Target, a bacterial DUF5615 domain-containing protein: MKVLLDECVPRKFAALLPGHSVTTVVQAGWKGIANGELLKTASENFDVFISVDRNISFQLNVYAVPVAIIVIHSLSTRLKDIQKFAPAVLKILEQPLTKNFYHVGD

Starting antibody Fv, numbered sequentially along each chain: VH: EVQLVESGGGLVQPGGSLRLSCAASGFTFSKYDMHWVRQAPGKGLEWVSAINADGDPTYYADSVKGRFTISRDNSKNTLYLQMNSLRAEDTAVYYCARLISWVNGILTPDAVWGQGTLVTVSS VL: DIQMTQSPSSLSASVGDRVTITCQASQDIEEDVNWYQQKPGKAPKLLIYDSTKLKTGVPSRFSGSGSGTDFTFTISSLQPEDIATYYCQQDHREPFTFGQGTKVEIK

All structures and outcomes here come from computer prediction, and none has been measured.

## Variant 1: VH 105

VH Gly105 grazes target Ala15. What is the expected affinity change for VH Gly105→Lys?

A large decrease. No reliable binding pose emerges, suggesting that this CDR-H3 position needs glycine's small size or backbone freedom.

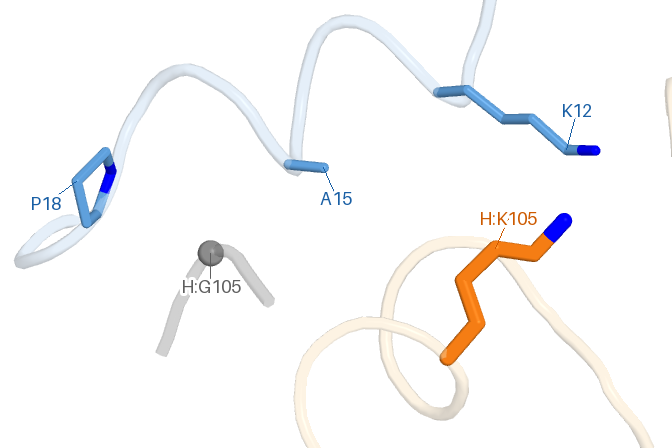
VH Gly105→Lys, overlaid on the starting pose near target Lys12, Ala15 and Pro18, with the old side chain gray, the new orange and the target blue. Here and below, any dashes link polar atoms that lie close in one sampled model; only those that persist from model to model count as bonds in the text.

## Variant 2: VL 94

VL Glu94, in CDR-L3, hydrogen-bonds to target Gln27. In what direction, if any, would VL Glu94→Asp move predicted binding?

Downward. The pose becomes uncertain; perhaps the shorter acid cannot hold the contact in this setting.

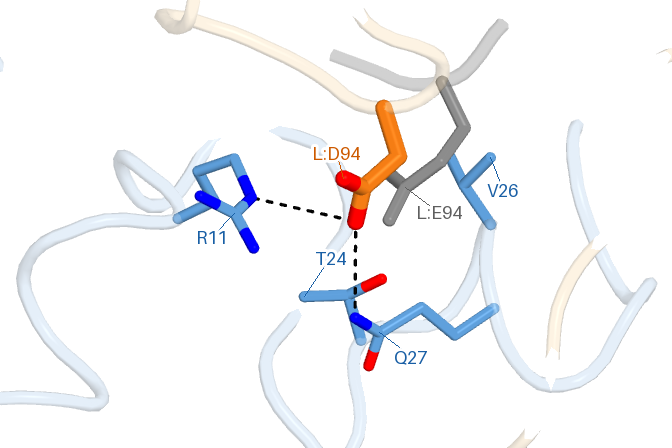
VL Glu94→Asp with target Arg11, Thr24, Val26 and Gln27.

## Variant 3: VL 55

VL Lys55, in CDR-L2, has no stable target contact. Good or bad for predicted binding: VL Lys55→Gln?

Neither. Glutamine makes no lasting contact either, so the charge here seems unimportant. The starting design remains the current lead.

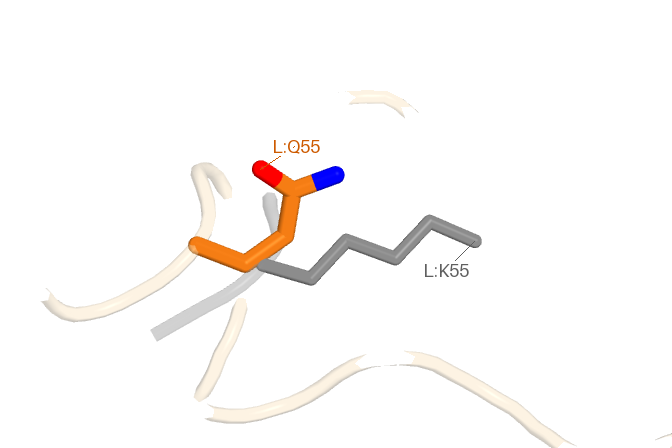
VL Lys55→Gln, with no target residue close enough to draw.

## Variant 4: VH 57 and VL 94

VH Pro57, in CDR-H2, rests against target Gln27, to which VL Glu94 hydrogen-bonds. What affinity change is expected for VH Pro57→Phe with VL Glu94→Asp?

A large increase, and this becomes the current lead. VH Phe57 packs against target Thr23, Ala28, Trp30 and Phe46. VL Asp94 forms a salt bridge with target Arg11, hydrogen-bonds to Thr24, and lies against Val26 and Gln27.

Since the aspartate alone was unfavorable, the ring may settle a pose in which the short acid fits. Phenylalanine is not tested alone, so their shares are unknown.

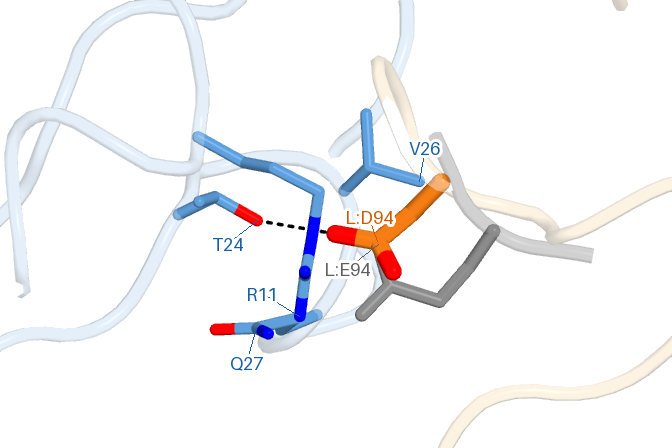
VL Glu94→Asp in the double variant, with target Arg11, Thr24, Val26 and Gln27.

## Variant 5: VL 91 and 92

VL Asp91 pairs with target Lys12, while VL His92 brushes target Pro10 and Arg11. Which way would VL Asp91→Trp with VL His92→Val move modelled binding?

Downward. Tryptophan packs against target Lys12, and valine makes a backbone hydrogen bond with target Arg11. These probably fail to repay the lost salt bridge, though either substitution could be responsible.

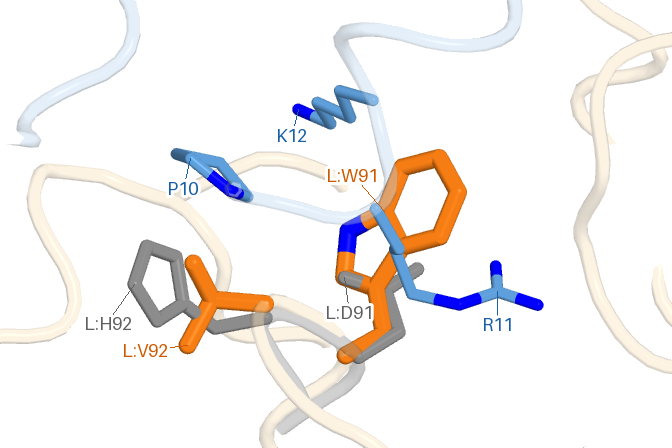
VL Asp91→Trp and His92→Val with target Pro10, Arg11 and Lys12.

## Variant 6: VH 59 and 105

VH Tyr59 packs against target Val26 and Gln27; VH Gly105 skims target Ala15 and Pro18. Good or bad for predicted binding: VH Tyr59→Met with VH Gly105→Tyr?

Very bad. Methionine keeps only target Gln27, and the new tyrosine meets target Pro18 and Gly19. VL Glu30 and Glu31 lose their bonds to target Lys80. Replacing glycine is a plausible cause, given variant 1, but methionine may contribute.

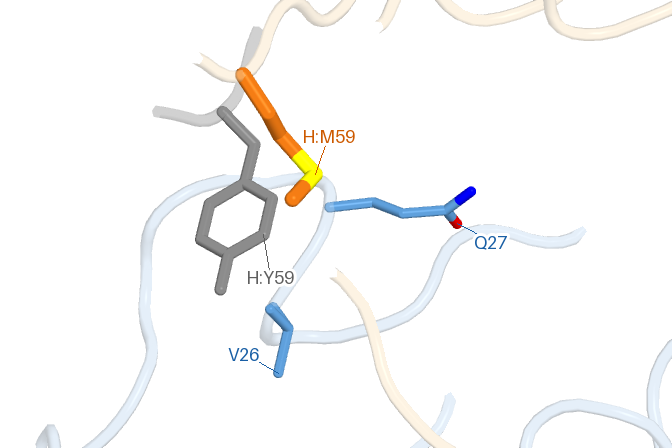
VH Tyr59→Met with target Val26 and Gln27.

## Variant 7: VH 102

VH Trp102, in CDR-H3, lies against target Lys12 and Ala15. What is the expected affinity change for VH Trp102→Ile?

An increase, making this the current lead. Isoleucine keeps those contacts and adds target Ala14, while VL Asp94 gains a hydrogen bond to target Gln27. A compact, branched side chain probably fits this helix face better than a broad ring.

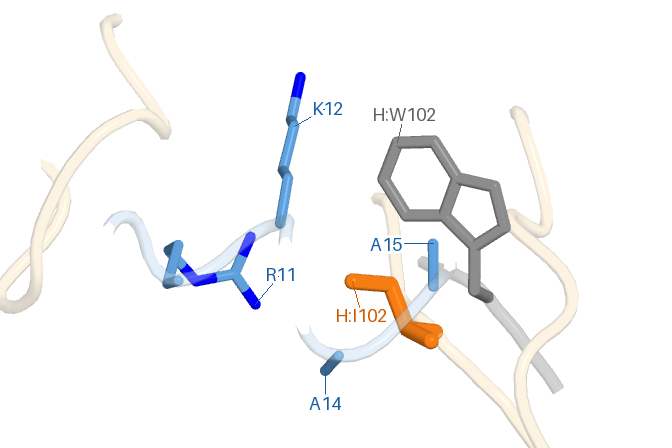
VH Trp102→Ile with target Arg11, Lys12, Ala14 and Ala15.

## Variant 8: VL 93

VL Arg93 hydrogen-bonds to the backbone of target Glu7 and Cys8. In what direction, if any, would VL Arg93→Asp move predicted binding?

It stays about where it is. Aspartate only grazes target Val26. New hydrogen bonds, from VH Asp33 to target Gln27 and from VH Asn104 to target Gly19, may offset the losses.

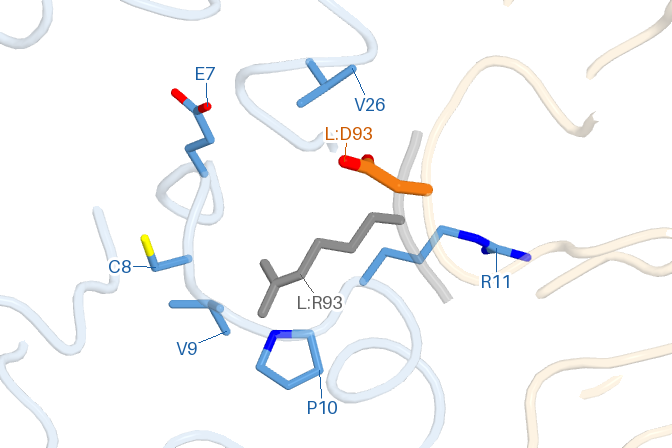
VL Arg93→Asp with target Glu7 through Arg11 and Val26.

## Variant 9: VL 93

The current lead still has VL Arg93 bonded to the target's backbone. Good or bad for predicted binding: VL Arg93→Ser?

Neither. The contacts shift as they did with aspartate. With positive, negative and neutral residues faring alike, arginine's bonds look dispensable.

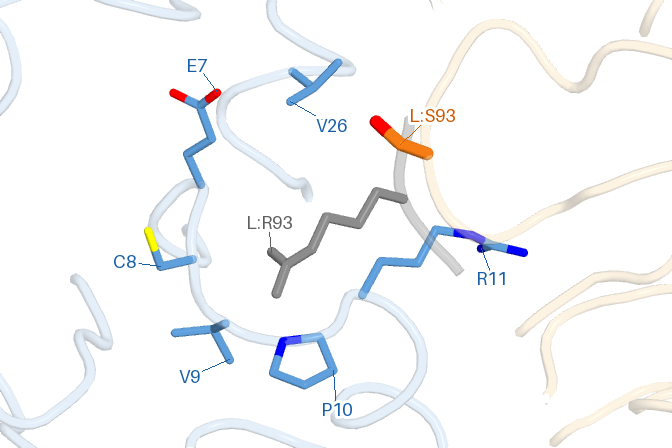
VL Arg93→Ser with target Glu7 through Arg11 and Val26.

## Variant 10: VH 107

VH Leu107, in CDR-H3, has no persistent target contact. What affinity change is expected for VH Leu107→Ile?

None to speak of. Isoleucine reaches target Ala15, but this small nonpolar contact apparently adds little.

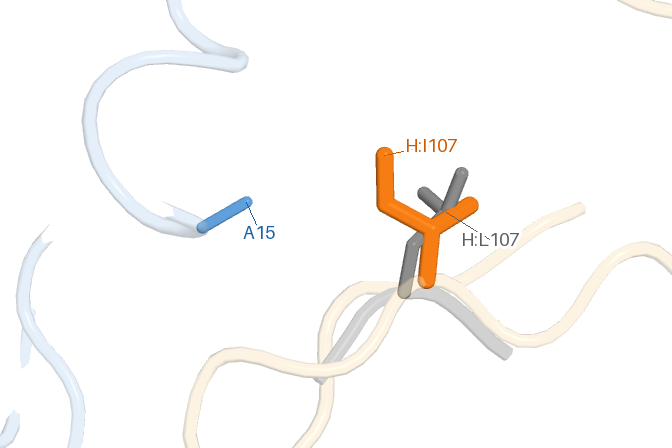
VH Leu107→Ile with target Ala15.

## Variant 11: VH 59

VH Tyr59 sits against target Val26 and Gln27. Which way, if any, would VH Tyr59→Phe move computed binding?

Neither way. Phenylalanine just brushes target Val26, while VH Asp33 picks up target Gln27. The hydroxyl seems unnecessary, perhaps because neighbors compensate.

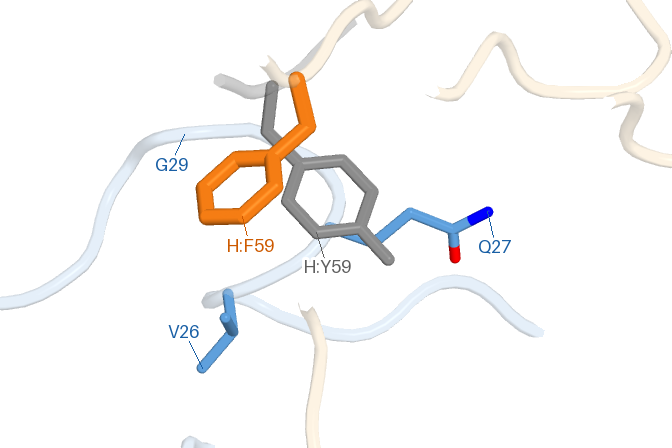
VH Tyr59→Phe with target Val26, Gln27 and Gly29.

## Variant 12: VH 109

VH Pro109, in CDR-H3, makes no stable contact with the target. Good or bad for predicted binding: VH Pro109→Tyr?

Good, and this becomes the current lead. Tyrosine has no stable contact either, so any effect is probably indirect, perhaps through loop shape. VH Leu107 takes over packing on target Lys12 from VH Ile102, and VL His92 replaces VL Asp91 in a backbone hydrogen bond to target Arg11.

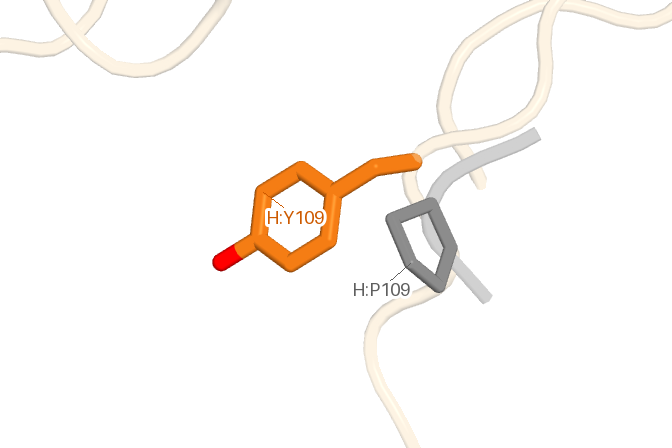
VH Pro109→Tyr, with no target residue close enough to draw.

## Variant 13: VL 95

VL Pro95 lightly touches target Val26. What is the expected affinity change for VL Pro95→Asp?

A large decrease. Aspartate finds no steady partner, VH Phe57 loses target Trp30, and VL His92 loses its bond to target Arg11. Proline's rigid ring may hold CDR-L3 in shape.

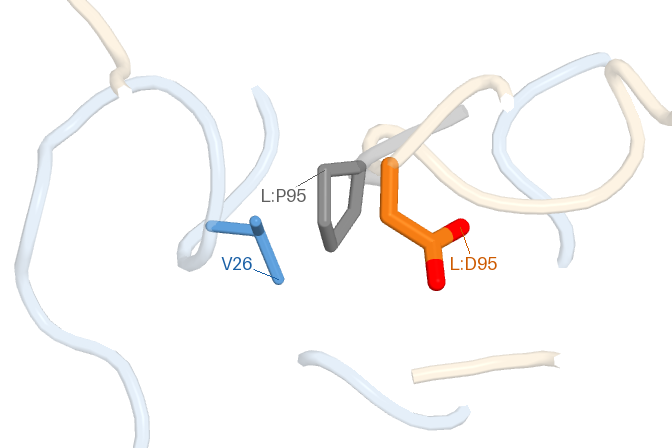
VL Pro95→Asp with target Val26.

## Variant 14: VL 50

VL Asp50, in CDR-L2, forms a salt bridge with target Lys12. In what direction, if any, would VL Asp50→His move predicted binding?

It stays put. Histidine hardly reaches the lysine, but VL Asp32 and Asp91 still pair with it, which probably suffices.

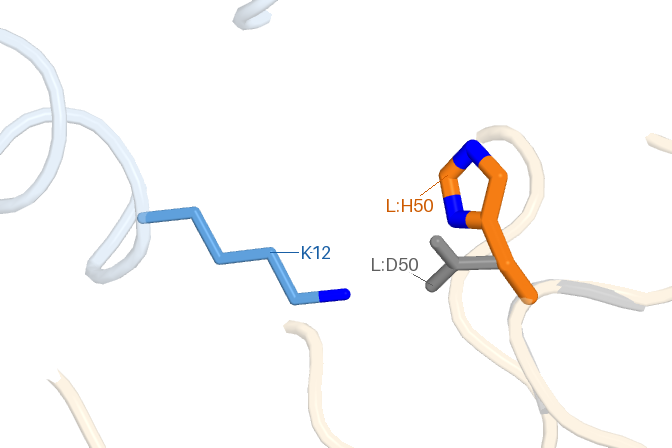
VL Asp50→His with target Lys12.

## Variant 15: VL 91

VL Asp91 also pairs with target Lys12. Good or bad for predicted binding: VL Asp91→Arg?

Very bad. Arginine puts a positive charge beside the lysine, and VL Asp94 loses its hydrogen bonds to target Thr24 and Gln27. Like variant 5, this suggests the position needs its acid, with repulsion likely adding to the cost here.

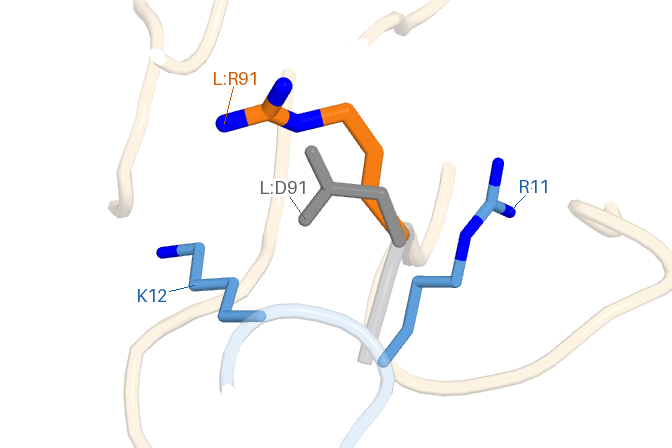
VL Asp91→Arg with target Arg11 and Lys12.

## Variant 16: VL 95

VL Pro95 sits in glancing contact with target Val26. What affinity change is expected for VL Pro95→Val?

A large decrease. Valine makes no lasting contact, and the links to target Trp30 and Arg11 that aspartate disrupted go again. A charged and a nonpolar replacement faring alike points to proline's backbone constraint.

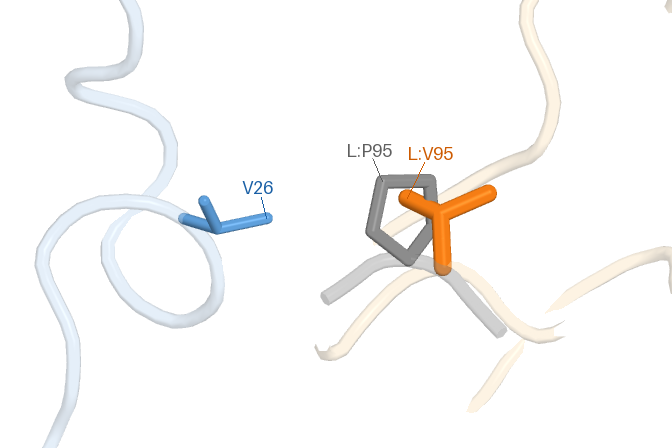
VL Pro95→Val with target Val26.

## Variant 17: VH 105

VH Gly105 skims target Ala14, Ala15 and Pro18. Which way, if any, would VH Gly105→Val move modelled binding?

Sharply downward. Valine packs against target Leu17 and Pro18, but hydrogen bonds from VL His92 to target Arg11 and VL Asp94 to target Gln27 disappear. As with lysine and tyrosine, a side chain here may distort the loop or crowd the target.

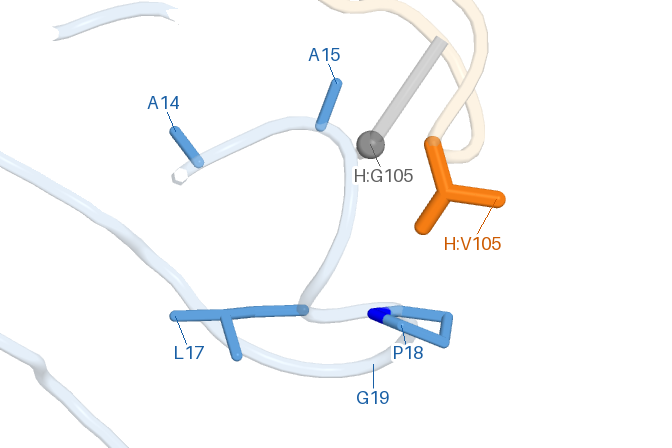
VH Gly105→Val with target Ala14, Ala15, Leu17, Pro18 and Gly19.

## Variant 18: VH 104

VH Asn104, in CDR-H3, brushes target Pro18. Good or bad for predicted binding: VH Asn104→Lys?

Neither. Lysine hydrogen-bonds to target Gly19 backbone to backbone, so its side chain probably matters little.

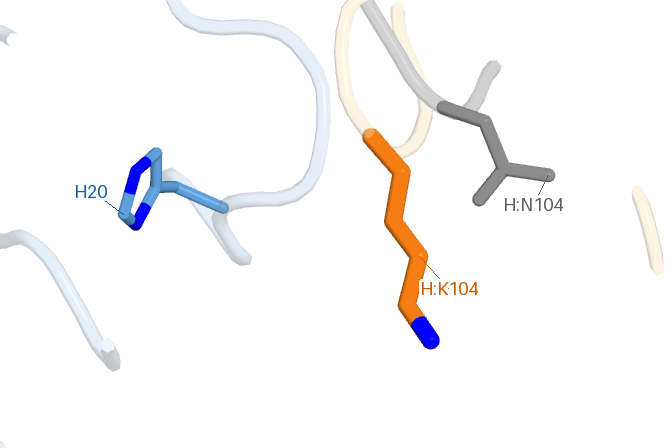
VH Asn104→Lys with target His20.

## What this target wants

The best design is variant 12, carrying VH Pro57→Phe, Trp102→Ile and Pro109→Tyr with VL Glu94→Asp. It has a confidently modelled interface and is predicted to bind far better than the start.

Its sequence: VH: EVQLVESGGGLVQPGGSLRLSCAASGFTFSKYDMHWVRQAPGKGLEWVSAINADGDFTYYADSVKGRFTISRDNSKNTLYLQMNSLRAEDTAVYYCARLISIVNGILTYDAVWGQGTLVTVSS VL: DIQMTQSPSSLSASVGDRVTITCQASQDIEEDVNWYQQKPGKAPKLLIYDSTKLKTGVPSRFSGSGSGTDFTFTISSLQPEDIATYYCQQDHRDPFTFGQGTKVEIK

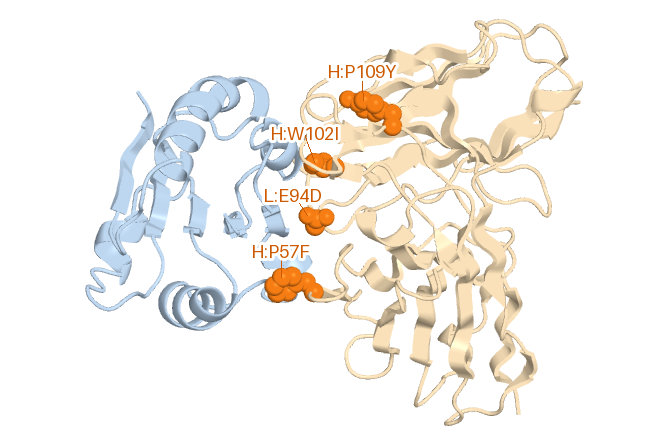
The final complex, with the target pale blue, the binder pale orange and the changed side chains as orange spheres.

The predictions favor acids facing the target's positive charges. VL Asp32, Asp50 and Asp91 surround target Lys12; position 50 can spare its acid, while 91 appears to need it. VL Asp1, Asp28 and Glu31 pair with target Lys31, Arg78 and Lys80 respectively, though these go untested.

They also favor an aromatic ring at VH 57 against target Trp30 and Phe46, combined with a short acid at VL 94 for target Arg11, Thr24 and Gln27. A compact hydrophobic residue at VH 102 suits target Ala14 and Ala15, and tyrosine at VH 109 seems to help indirectly. VL 55 and 93 and VH 59, 104 and 107 tolerate the single substitutions tried.

The predictions argue against a positive charge at VL 91, against VL Asp94 without VH Phe57, and against replacing VH Gly105 or VL Pro95, which hardly touch the target but probably shape the loops that do.